Target, a NUDIX domain-containing protein from Alphaproteobacteria: MTDQPIAHTKDGRPLFDNTPTVVVMLVRHTGSLLVIRRANEPGAGKLGLPGGYHMRGEIWQQAGAREVAEETGYVLELPELIEQVQELVTDEYGNNLVIARYDGPIHHDSAVKQEGETLECMWVSWAGLPDDWAFPLHYAAAKTELES

Starting design, a 74-residue minibinder: RRRTRRGRRLRRYLGALILASRKRDTETMKKIVERYLRGEEPDDYDTEDYESYFDDMSDDELESAMERVARVFQ

Predicted complex (target, then binder):
Amino acid sequence: MTDQPIAHTKDGRPLFDNTPTVVVMLVRHTGSLLVIRRANEPGAGKLGLPGGYHMRGEIWQQAGAREVAEETGYVLELPELIEQVQELVTDEYGNNLVIARYDGPIHHDSAVKQEGETLECMWVSWAGLPDDWAFPLHYAAAKTELES
Amino acid sequence: RRRTRRGRRLRRYLGALILASRKRDTETMKKIVERYLRGEEPDDYDTEDYESYFDDMSDDELESAMERVARVFQ
């Protein structure tokens, strides 16, 4: 491990071998929770929470909202409501995992959904919560959210 | 399908906030929150396009969302 750059961009910005942040979203609407079926490894074909890497040029709340829209087509209309972090934890892949909540207004716009990001998305309730999850941390977070 | 007076008031406030949020107009959002907190009726914003976004939210859920946005700006 080093805090020295491992490379530079063409315009000279240093690049570090640093730990990435992943933001996943607990989007709750009318008592149900938004869940995706993953298209890609790790965990392809299994369930997960919508989410992905926090990219340069956005704050983490924007990353969460962006990944929800790209993976599911659901637009989080008041991203200011993404303020409560259920958990911040190092996941099994070494990422800083931010699990955050949103229960504000949404709408579906198929134009914002990117093809091939997920196999499907679904709204689940406590009674109908499937058990085929890619990541134990996502499954635990989903159970905690639906129990409350 | 039948909307209460309370629910209509909340939808107008939240619709105004969505409009301001899309423009990243933090100052307008603060003014909307301040008016809400004073117990006043919302200003006459053009919120018709957003009213259906709330069809699946109860009055209690609408109020919770409004109170939480208000907290962000305090």
């Amino acid at each position: 491990m080093t805090d020295q750059p491992i490379a530079h961009t063409k315009d000279g910005r240093p690049l570090f071998d640093n730990t990435p942040t992943v933001v996943v979203m607990l989007v709750r609407h009318t008592g149900s929770l938004l869940v995706i079926r993953r298209a890609n490894e790790p965990g392809a074909g299994k369930l997960g929470l919508p989410g992905g890497y926090h990219m340069r040029g956005e704050i983490w709340q924007q990353a969460g909202a962006r990944e929800v829209a790209e993976e599911t087509g659901y637009v989080l209309e008041l991203p200011e409501l993404i303020e409560q972090v259920q958990e911040l934890v190092t996941d099994e892949y070494g990422n800083n995992l931010v699990i955050a909540r949103y229960d504000g207004p949404i709408h579906h716009d198929s134009a914002v959904k990117q093809e091939g990001e997920t196999l499907e998305c679904m709204w689940v309730s406590w009674a109908g919560l499937p058990d085929d999850w890619a990541f134990p941390l996502h499954y635990a977070a989903a159970k905690t959210e639906l129990e409350s | 399908r039948r909307r209460t007076r309370r629910g209509r008031r909340l939808r107008r406030y939240l619709g105004a906030l969505i409009l301001a949020s899309r423009k990243r107009d933090t100052e307008t959002m603060k003014k909307i929150v301040e008016r809400y907190l004073r117990g006043e009726e919302p200003d006459d914003y053009d919120t018709e396009d957003y009213e259906s976004y709330f069809d699946d939210m109860s009055d209690d859920e609408l109020e919770s969302a409004m109170e939480r946005v208000a907290r962000v700006f305090q």

The site on the target combined acidic residues (Glu77, Glu80, Glu83, Asp103) with nonpolar ones (Leu78, Leu81, Pro105). In the starting design, helix 1 of the binder laid Ile18 against target Glu77, Leu78 and Pro105, while its Ser21 hydrogen-bonded to Glu80 and its Arg22 formed a salt bridge with Glu77. Binder helix 2 touched Glu80, helix 3 met Glu77, Pro105 and His107, and helix 4 reached Leu81 and Asp103.

All structures and binding outcomes described here were computed rather than measured. Each variant was compared with its parent, the best design up to that point.

## Variant 1: positions 53 and 72

Tyr53→Arg/Val72→Arg was predicted to boost binding greatly. In helix 3, Arg53 kept the tyrosine's contacts with target Glu77 and His107 and added a salt bridge to Glu77. In helix 4, where valine had only grazed target Glu80, Arg72 hydrogen-bonded to the backbone of Glu80 and Ile82. Both arginines plausibly suited the acidic surface, although this variant could not separate their contributions. Both were carried forward.

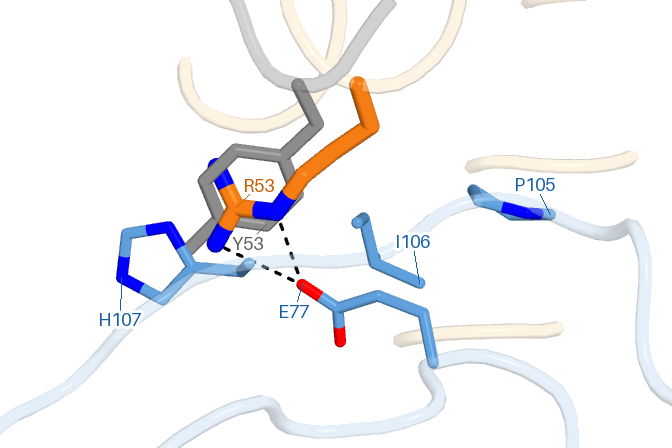
Tyr53→Arg, with the old side chain in gray, the new one in orange, and target Glu77, Pro105, Ile106 and His107 in blue. These views use one predicted model apiece and draw its polar contacts as dashes; only those that persist from model to model count as bonds in the text.

## Variant 2: position 57

Predicted affinity increased with Met57→Trp, in a binder loop. Methionine had rested on target Pro105, whereas tryptophan covered Gly104 as well, probably because a broad, flat ring fits well over the backbone that glycine leaves exposed. Elsewhere, binder Arg68 gained a hydrogen bond to the backbone of target Leu81, and binder Asp56 left target Thr30. This variant became the parent.

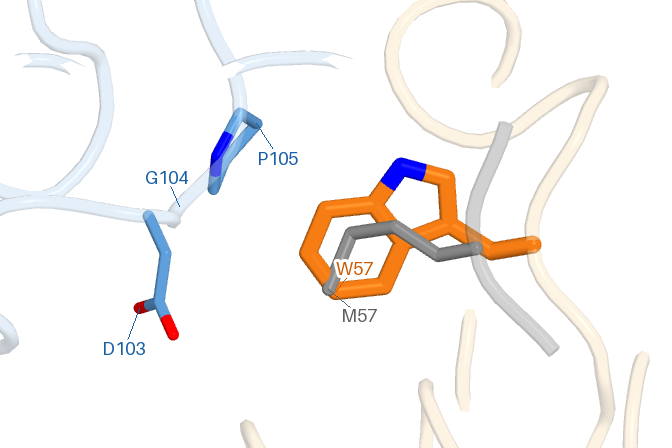
Met57→Trp beside target Asp103, Gly104 and Pro105.

## Variant 3: position 24

Arg24→Gln, another loop mutation, scored below the parent and was dropped. Arginine had only brushed target Gln62, and glutamine made no lasting contact. So marginal a contact explained little, though the positive charge may have been useful near an acidic site.

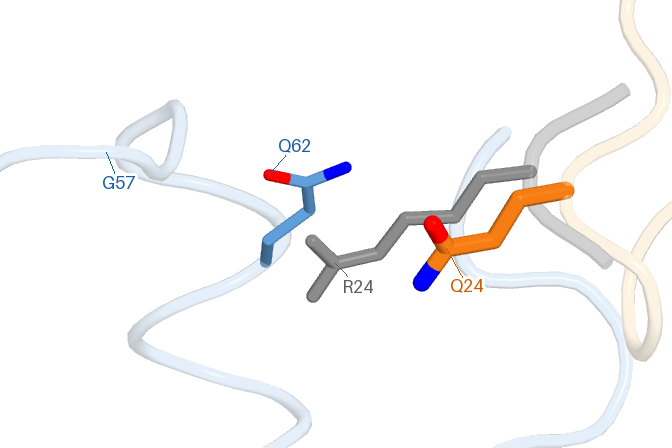
Arg24→Gln with target Gly57 and Gln62.

## Variant 4: position 72

The reversion Arg72→Val was computed to be strongly unfavorable. Valine still lay against target Glu80, but its side chain could not hydrogen-bond to the backbone of Glu80 and Ile82. Binder Trp57 also lost contact with target Pro105. The hydrogen bonds appeared important in this parent, and Arg72 stayed.

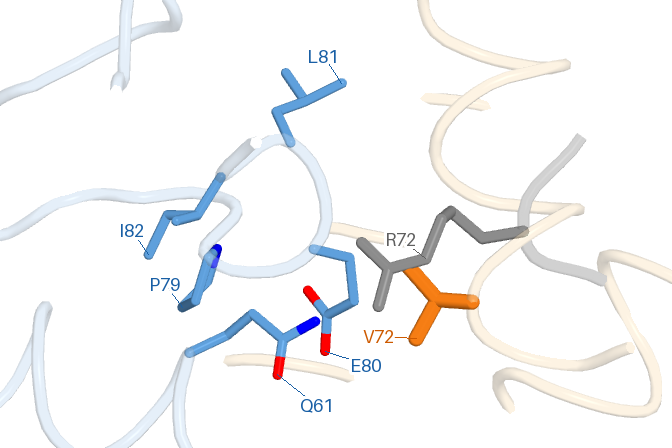
Arg72→Val near target Pro79, Glu80, Leu81 and Ile82.

## Variant 5: positions 18, 72 and 73

Ile18→Val/Arg72→Val/Phe73→Leu scored far below the parent and was discarded. Leu73, in helix 4, reached target Glu80, whereas phenylalanine had made no consistent contact. However, the hydrogen bonds from position 72 disappeared, Val18 only skimmed target Glu77 and Leu78, and binder Ser21 lost its hydrogen bond to Glu80. Judging from variant 4, Arg72→Val could have accounted for much of the decline.

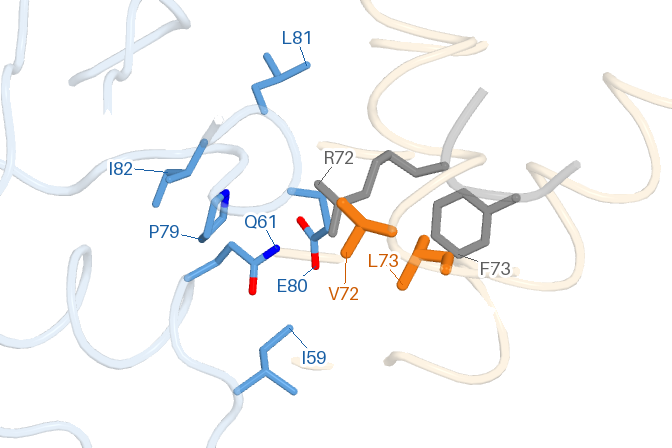
Arg72→Val/Phe73→Leu with target Ile59, Gln61 and Pro79 through Ile82.

## Variant 6: position 18

On its own, Ile18→Val was predicted to diminish binding. Both side chains sat against target Glu77 and Leu78, so no lost contact explained the result. Valine is one carbon smaller and may have filled the space beside helix 1 less completely. The parent kept Ile18.

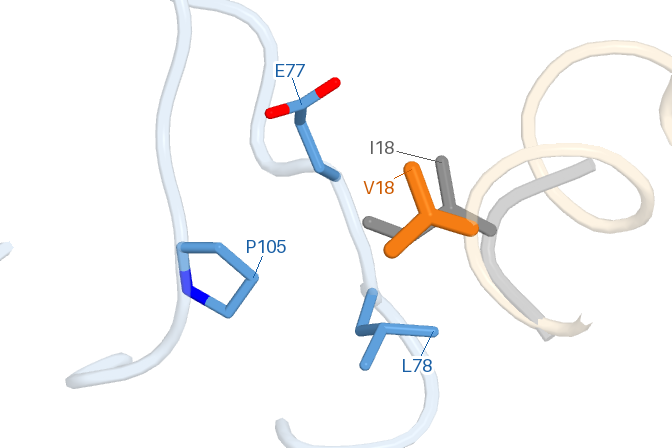
Ile18→Val beside target Glu77, Leu78 and Pro105.

## Variant 7: position 65

Predicted affinity decreased with Ala65→Leu, in helix 4. Alanine had touched target Leu81, while leucine met Ile82 and Pro105 instead. Binder Leu17 and Met29 gained contact with Leu81, but Arg68 lost both its packing and its hydrogen bond there. The added bulk seemed to disturb its neighbors in this parent, which was left unchanged.

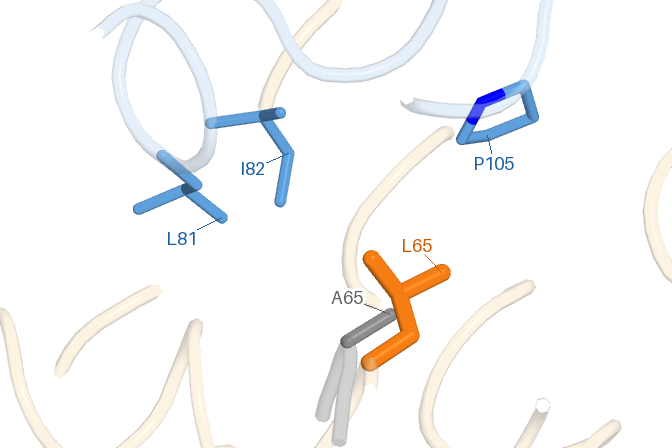
Ala65→Leu with target Leu81, Ile82 and Pro105.

## Variant 8: position 68

Arg68→Leu, also in helix 4, was predicted to diminish binding sharply. Arginine had formed salt bridges with target Glu83 and Asp103, lain along Leu81 and hydrogen-bonded to its backbone. Leucine touched Leu81 and Glu83 but made none of the polar interactions. Nonpolar contact alone was apparently a poor substitute, and Arg68 was retained.

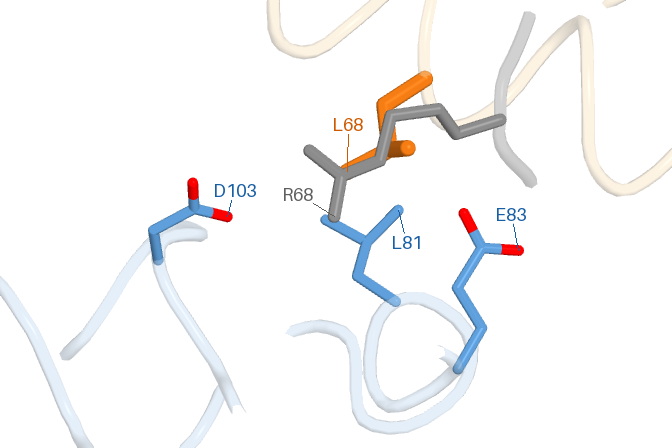
Arg68→Leu near target Leu81, Glu83 and Asp103.

## Variant 9: position 53

The reversion Arg53→Tyr was computed to be unfavorable. Tyrosine touched the same target residues, Glu77, Pro105 and His107, but lacked the salt bridge to Glu77. This isolated a contribution from Arg53, most likely through its charge, and the arginine stayed.

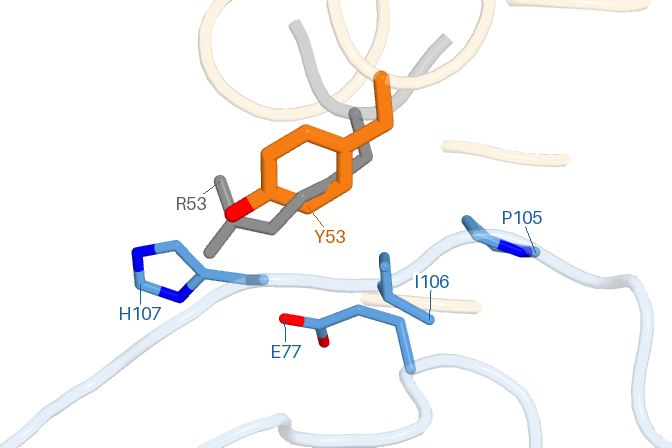
Arg53→Tyr with target Glu77, Pro105, Ile106 and His107.

## Variant 10: positions 65 and 68

With Ala65→Leu/Arg68→Leu, predicted affinity decreased steeply. The binder shifted on the target: position 65 traded target Leu81 for Pro105, and Leu68 scarcely reached Asp103, with both salt bridges gone. Binder Arg72 also disengaged from target Glu80. Each mutation had been unfavorable alone, and the pair was not kept.

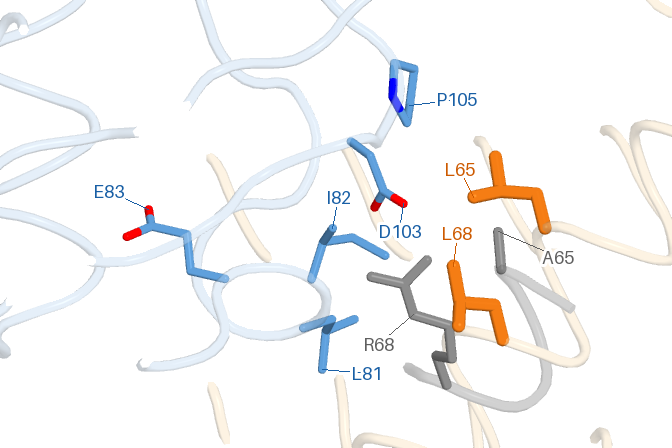
Ala65→Leu/Arg68→Leu with target Leu81, Ile82, Glu83, Asp103 and Pro105.

## Variant 11: positions 14 and 68

Leu14→Ile/Arg68→Glu scored far below the parent and was set aside. Glu68 gave up the salt bridges and placed a negative charge next to target Asp103. The binder moved, and position 14 in helix 1 exchanged a faint contact with target Leu78 for packing against Pro105. Lost charge pairing and repulsion were likely causes, although neither mutation was tested alone.

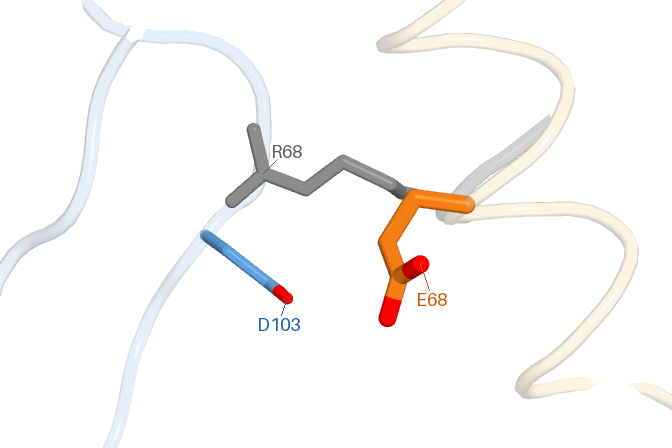
Arg68→Glu beside target Asp103, with the parent binder superimposed on the new pose.

## Variant 12: positions 24, 54 and 68

Arg24→Tyr/Phe54→Leu/Arg68→Trp was computed to be highly unfavorable. The binder adopted a different pose, in which Tyr24 met target Ile59 and Leu54, in helix 3, lost target Pro105 and only grazed Leu78. Trp68 spread over target Leu78, Leu81 and Tyr102 through Pro105 and hydrogen-bonded to Asp103, but formed no salt bridges. Its broad contact apparently did not offset the combined losses, and none of the mutations was kept.

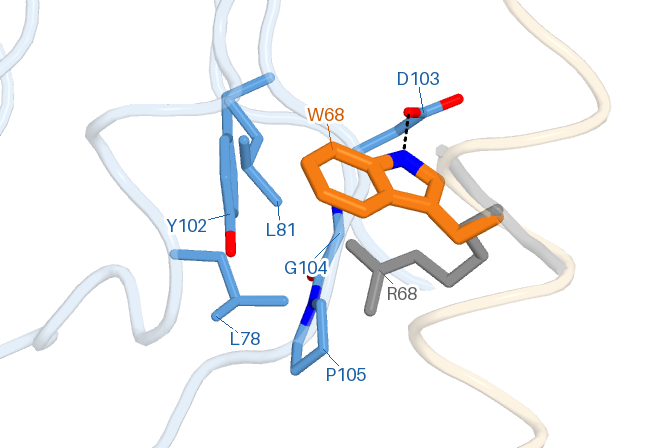
Arg68→Trp with target Leu78, Leu81 and Tyr102 through Pro105, the parent binder overlaid on the new pose.

## Variant 13: position 65

Ala65→Tyr was predicted to diminish binding severely. The binder could not be placed reliably on the target, so no new contacts could be interpreted. An aromatic ring may have been too large for the space that alanine occupied against target Leu81. The parent was unchanged.

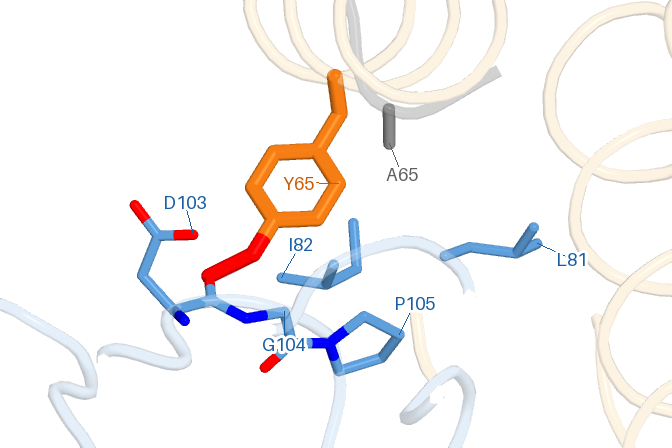
Ala65→Tyr with target Leu81, Ile82 and Asp103 through Pro105.

## Variant 14: position 72

A large decrease in predicted affinity followed Arg72→Asn. Asparagine hydrogen-bonded to the backbone of target Leu81, but lost arginine's bonds to Glu80 and Ile82 and its packing against Glu80. A short, neutral amide seemed unable to do the same work, and it was not adopted.

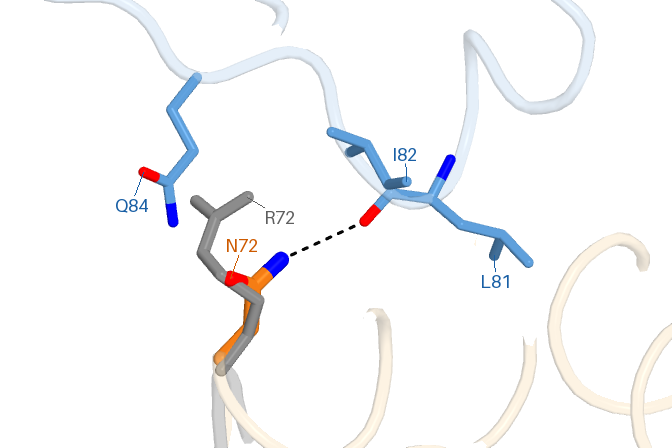
Arg72→Asn near target Leu81, Ile82 and Gln84, with the parent binder superimposed on the new pose.

## Variant 15: position 24

Arg24→Asn scored far below the parent. Like glutamine earlier, asparagine gave up the light touch on target Gln62 and found no stable partner. Both results were consistent with a role for the positive charge, but the contacts did not explain why asparagine cost more. Arg24 was retained.

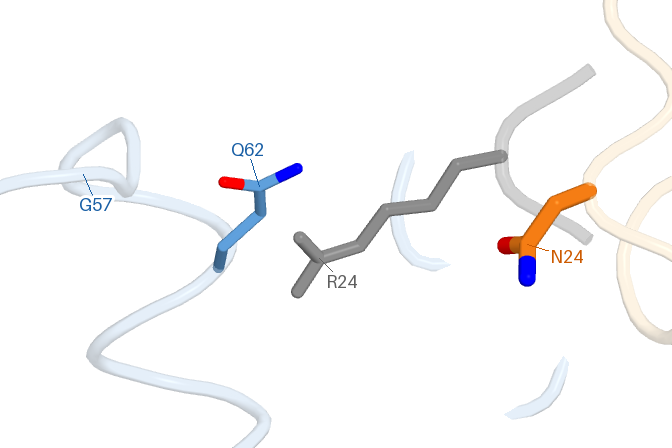
Arg24→Asn with target Gly57 and Gln62.

## Variant 16: positions 65, 69 and 72

Ala65→Leu/Val69→Leu/Arg72→Val, all in helix 4, was predicted to boost binding. Leu65 lightly touched target Leu81 and Pro105, Leu69 lay against Leu81 as valine had, and Val72 met Glu80 without arginine's hydrogen bonds. These contacts did not explain the gain, and Ala65→Leu and Arg72→Val had each been unfavorable alone. The three side chains share a helical face and may have fitted better as a set, but Val69→Leu was never isolated and could not be given the credit. All three were carried forward.

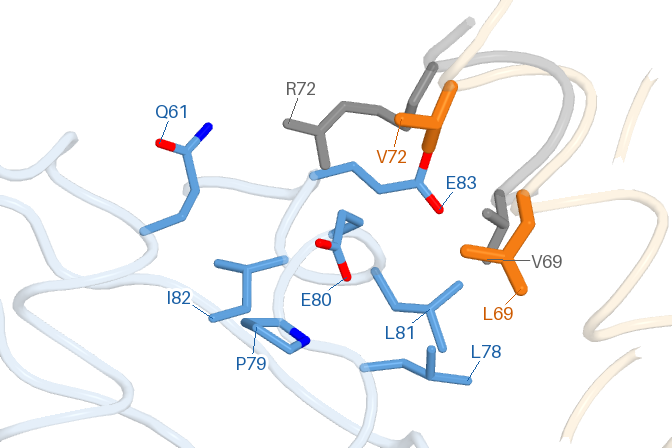
Val69→Leu/Arg72→Val with target Gln61 and Leu78 through Glu83.

## Variant 17: position 68

In the new parent, Arg68→Asn was computed to be strongly unfavorable. Asparagine lost the salt bridges to target Glu83 and Asp103 and hardly reached Leu81. Binder Arg53 gained packing against target Glu77 and a hydrogen bond to His107, but these apparently did not make up for the missing length and charge at position 68. The mutation was dropped.

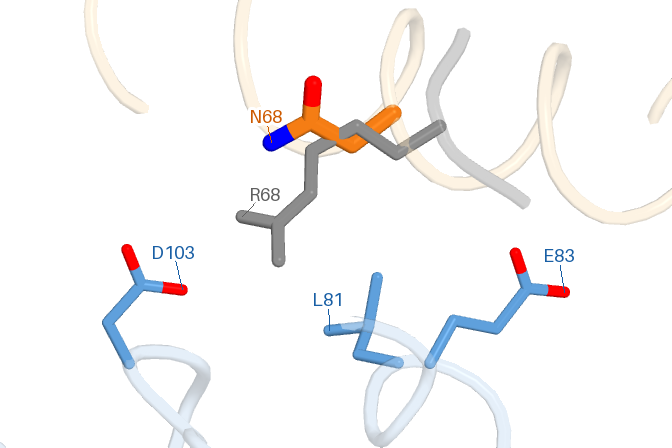
Arg68→Asn beside target Leu81, Glu83 and Asp103.

## The final design and what the predictions favor

Variant 16 was the best design overall: RRRTRRGRRLRRYLGALILASRKRDTETMKKIVERYLRGEEPDDYDTEDYESRFDDWSDDELESLMERLARVFQ

It differed from the starting design by Tyr53→Arg/Met57→Trp/Ala65→Leu/Val69→Leu, position 72 having returned to valine. It scored far above the start, and its interface was predicted with confidence.

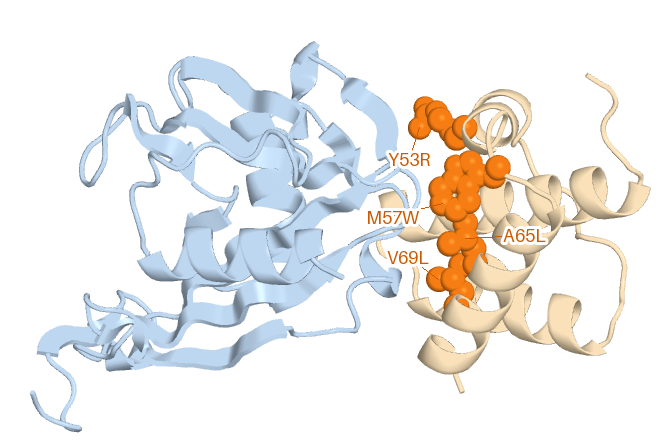
The final complex, with the target in pale blue, the binder in pale orange and the side chains that differ from the start as orange spheres.

The predictions favored a binder that met the target's acidic residues with arginines while covering the nonpolar surface between them. The clearest case was binder Arg68, which paired with target Glu83 and Asp103 and lay along Leu81. Every variant that replaced it scored far below its parent. Arginine was also preferred at binder position 53, opposite target Glu77, and at position 24, despite little direct contact there. Binder Ser21 and Arg22 supplied further polar contacts, to target Glu80 and Glu77 respectively, but were not varied.

For packing, the predictions favored tryptophan at binder position 57, over target Gly104 and Pro105, and isoleucine at position 18, against target Glu77 and Leu78. Binder positions 65, 69 and 72, facing target Glu80 and Leu81, were best chosen together. Alongside Ala65 and Val69, position 72 called for arginine, yet the nonpolar set of Leu65, Leu69 and Val72 scored higher still.

The computed results argued against a neutral or acidic residue at binder position 68, an amide at 24, a smaller side chain at 18, tyrosine at 65 and asparagine at 72. They also cautioned against ruling out a mutation from its effect alone when its neighbors on the helix could change with it.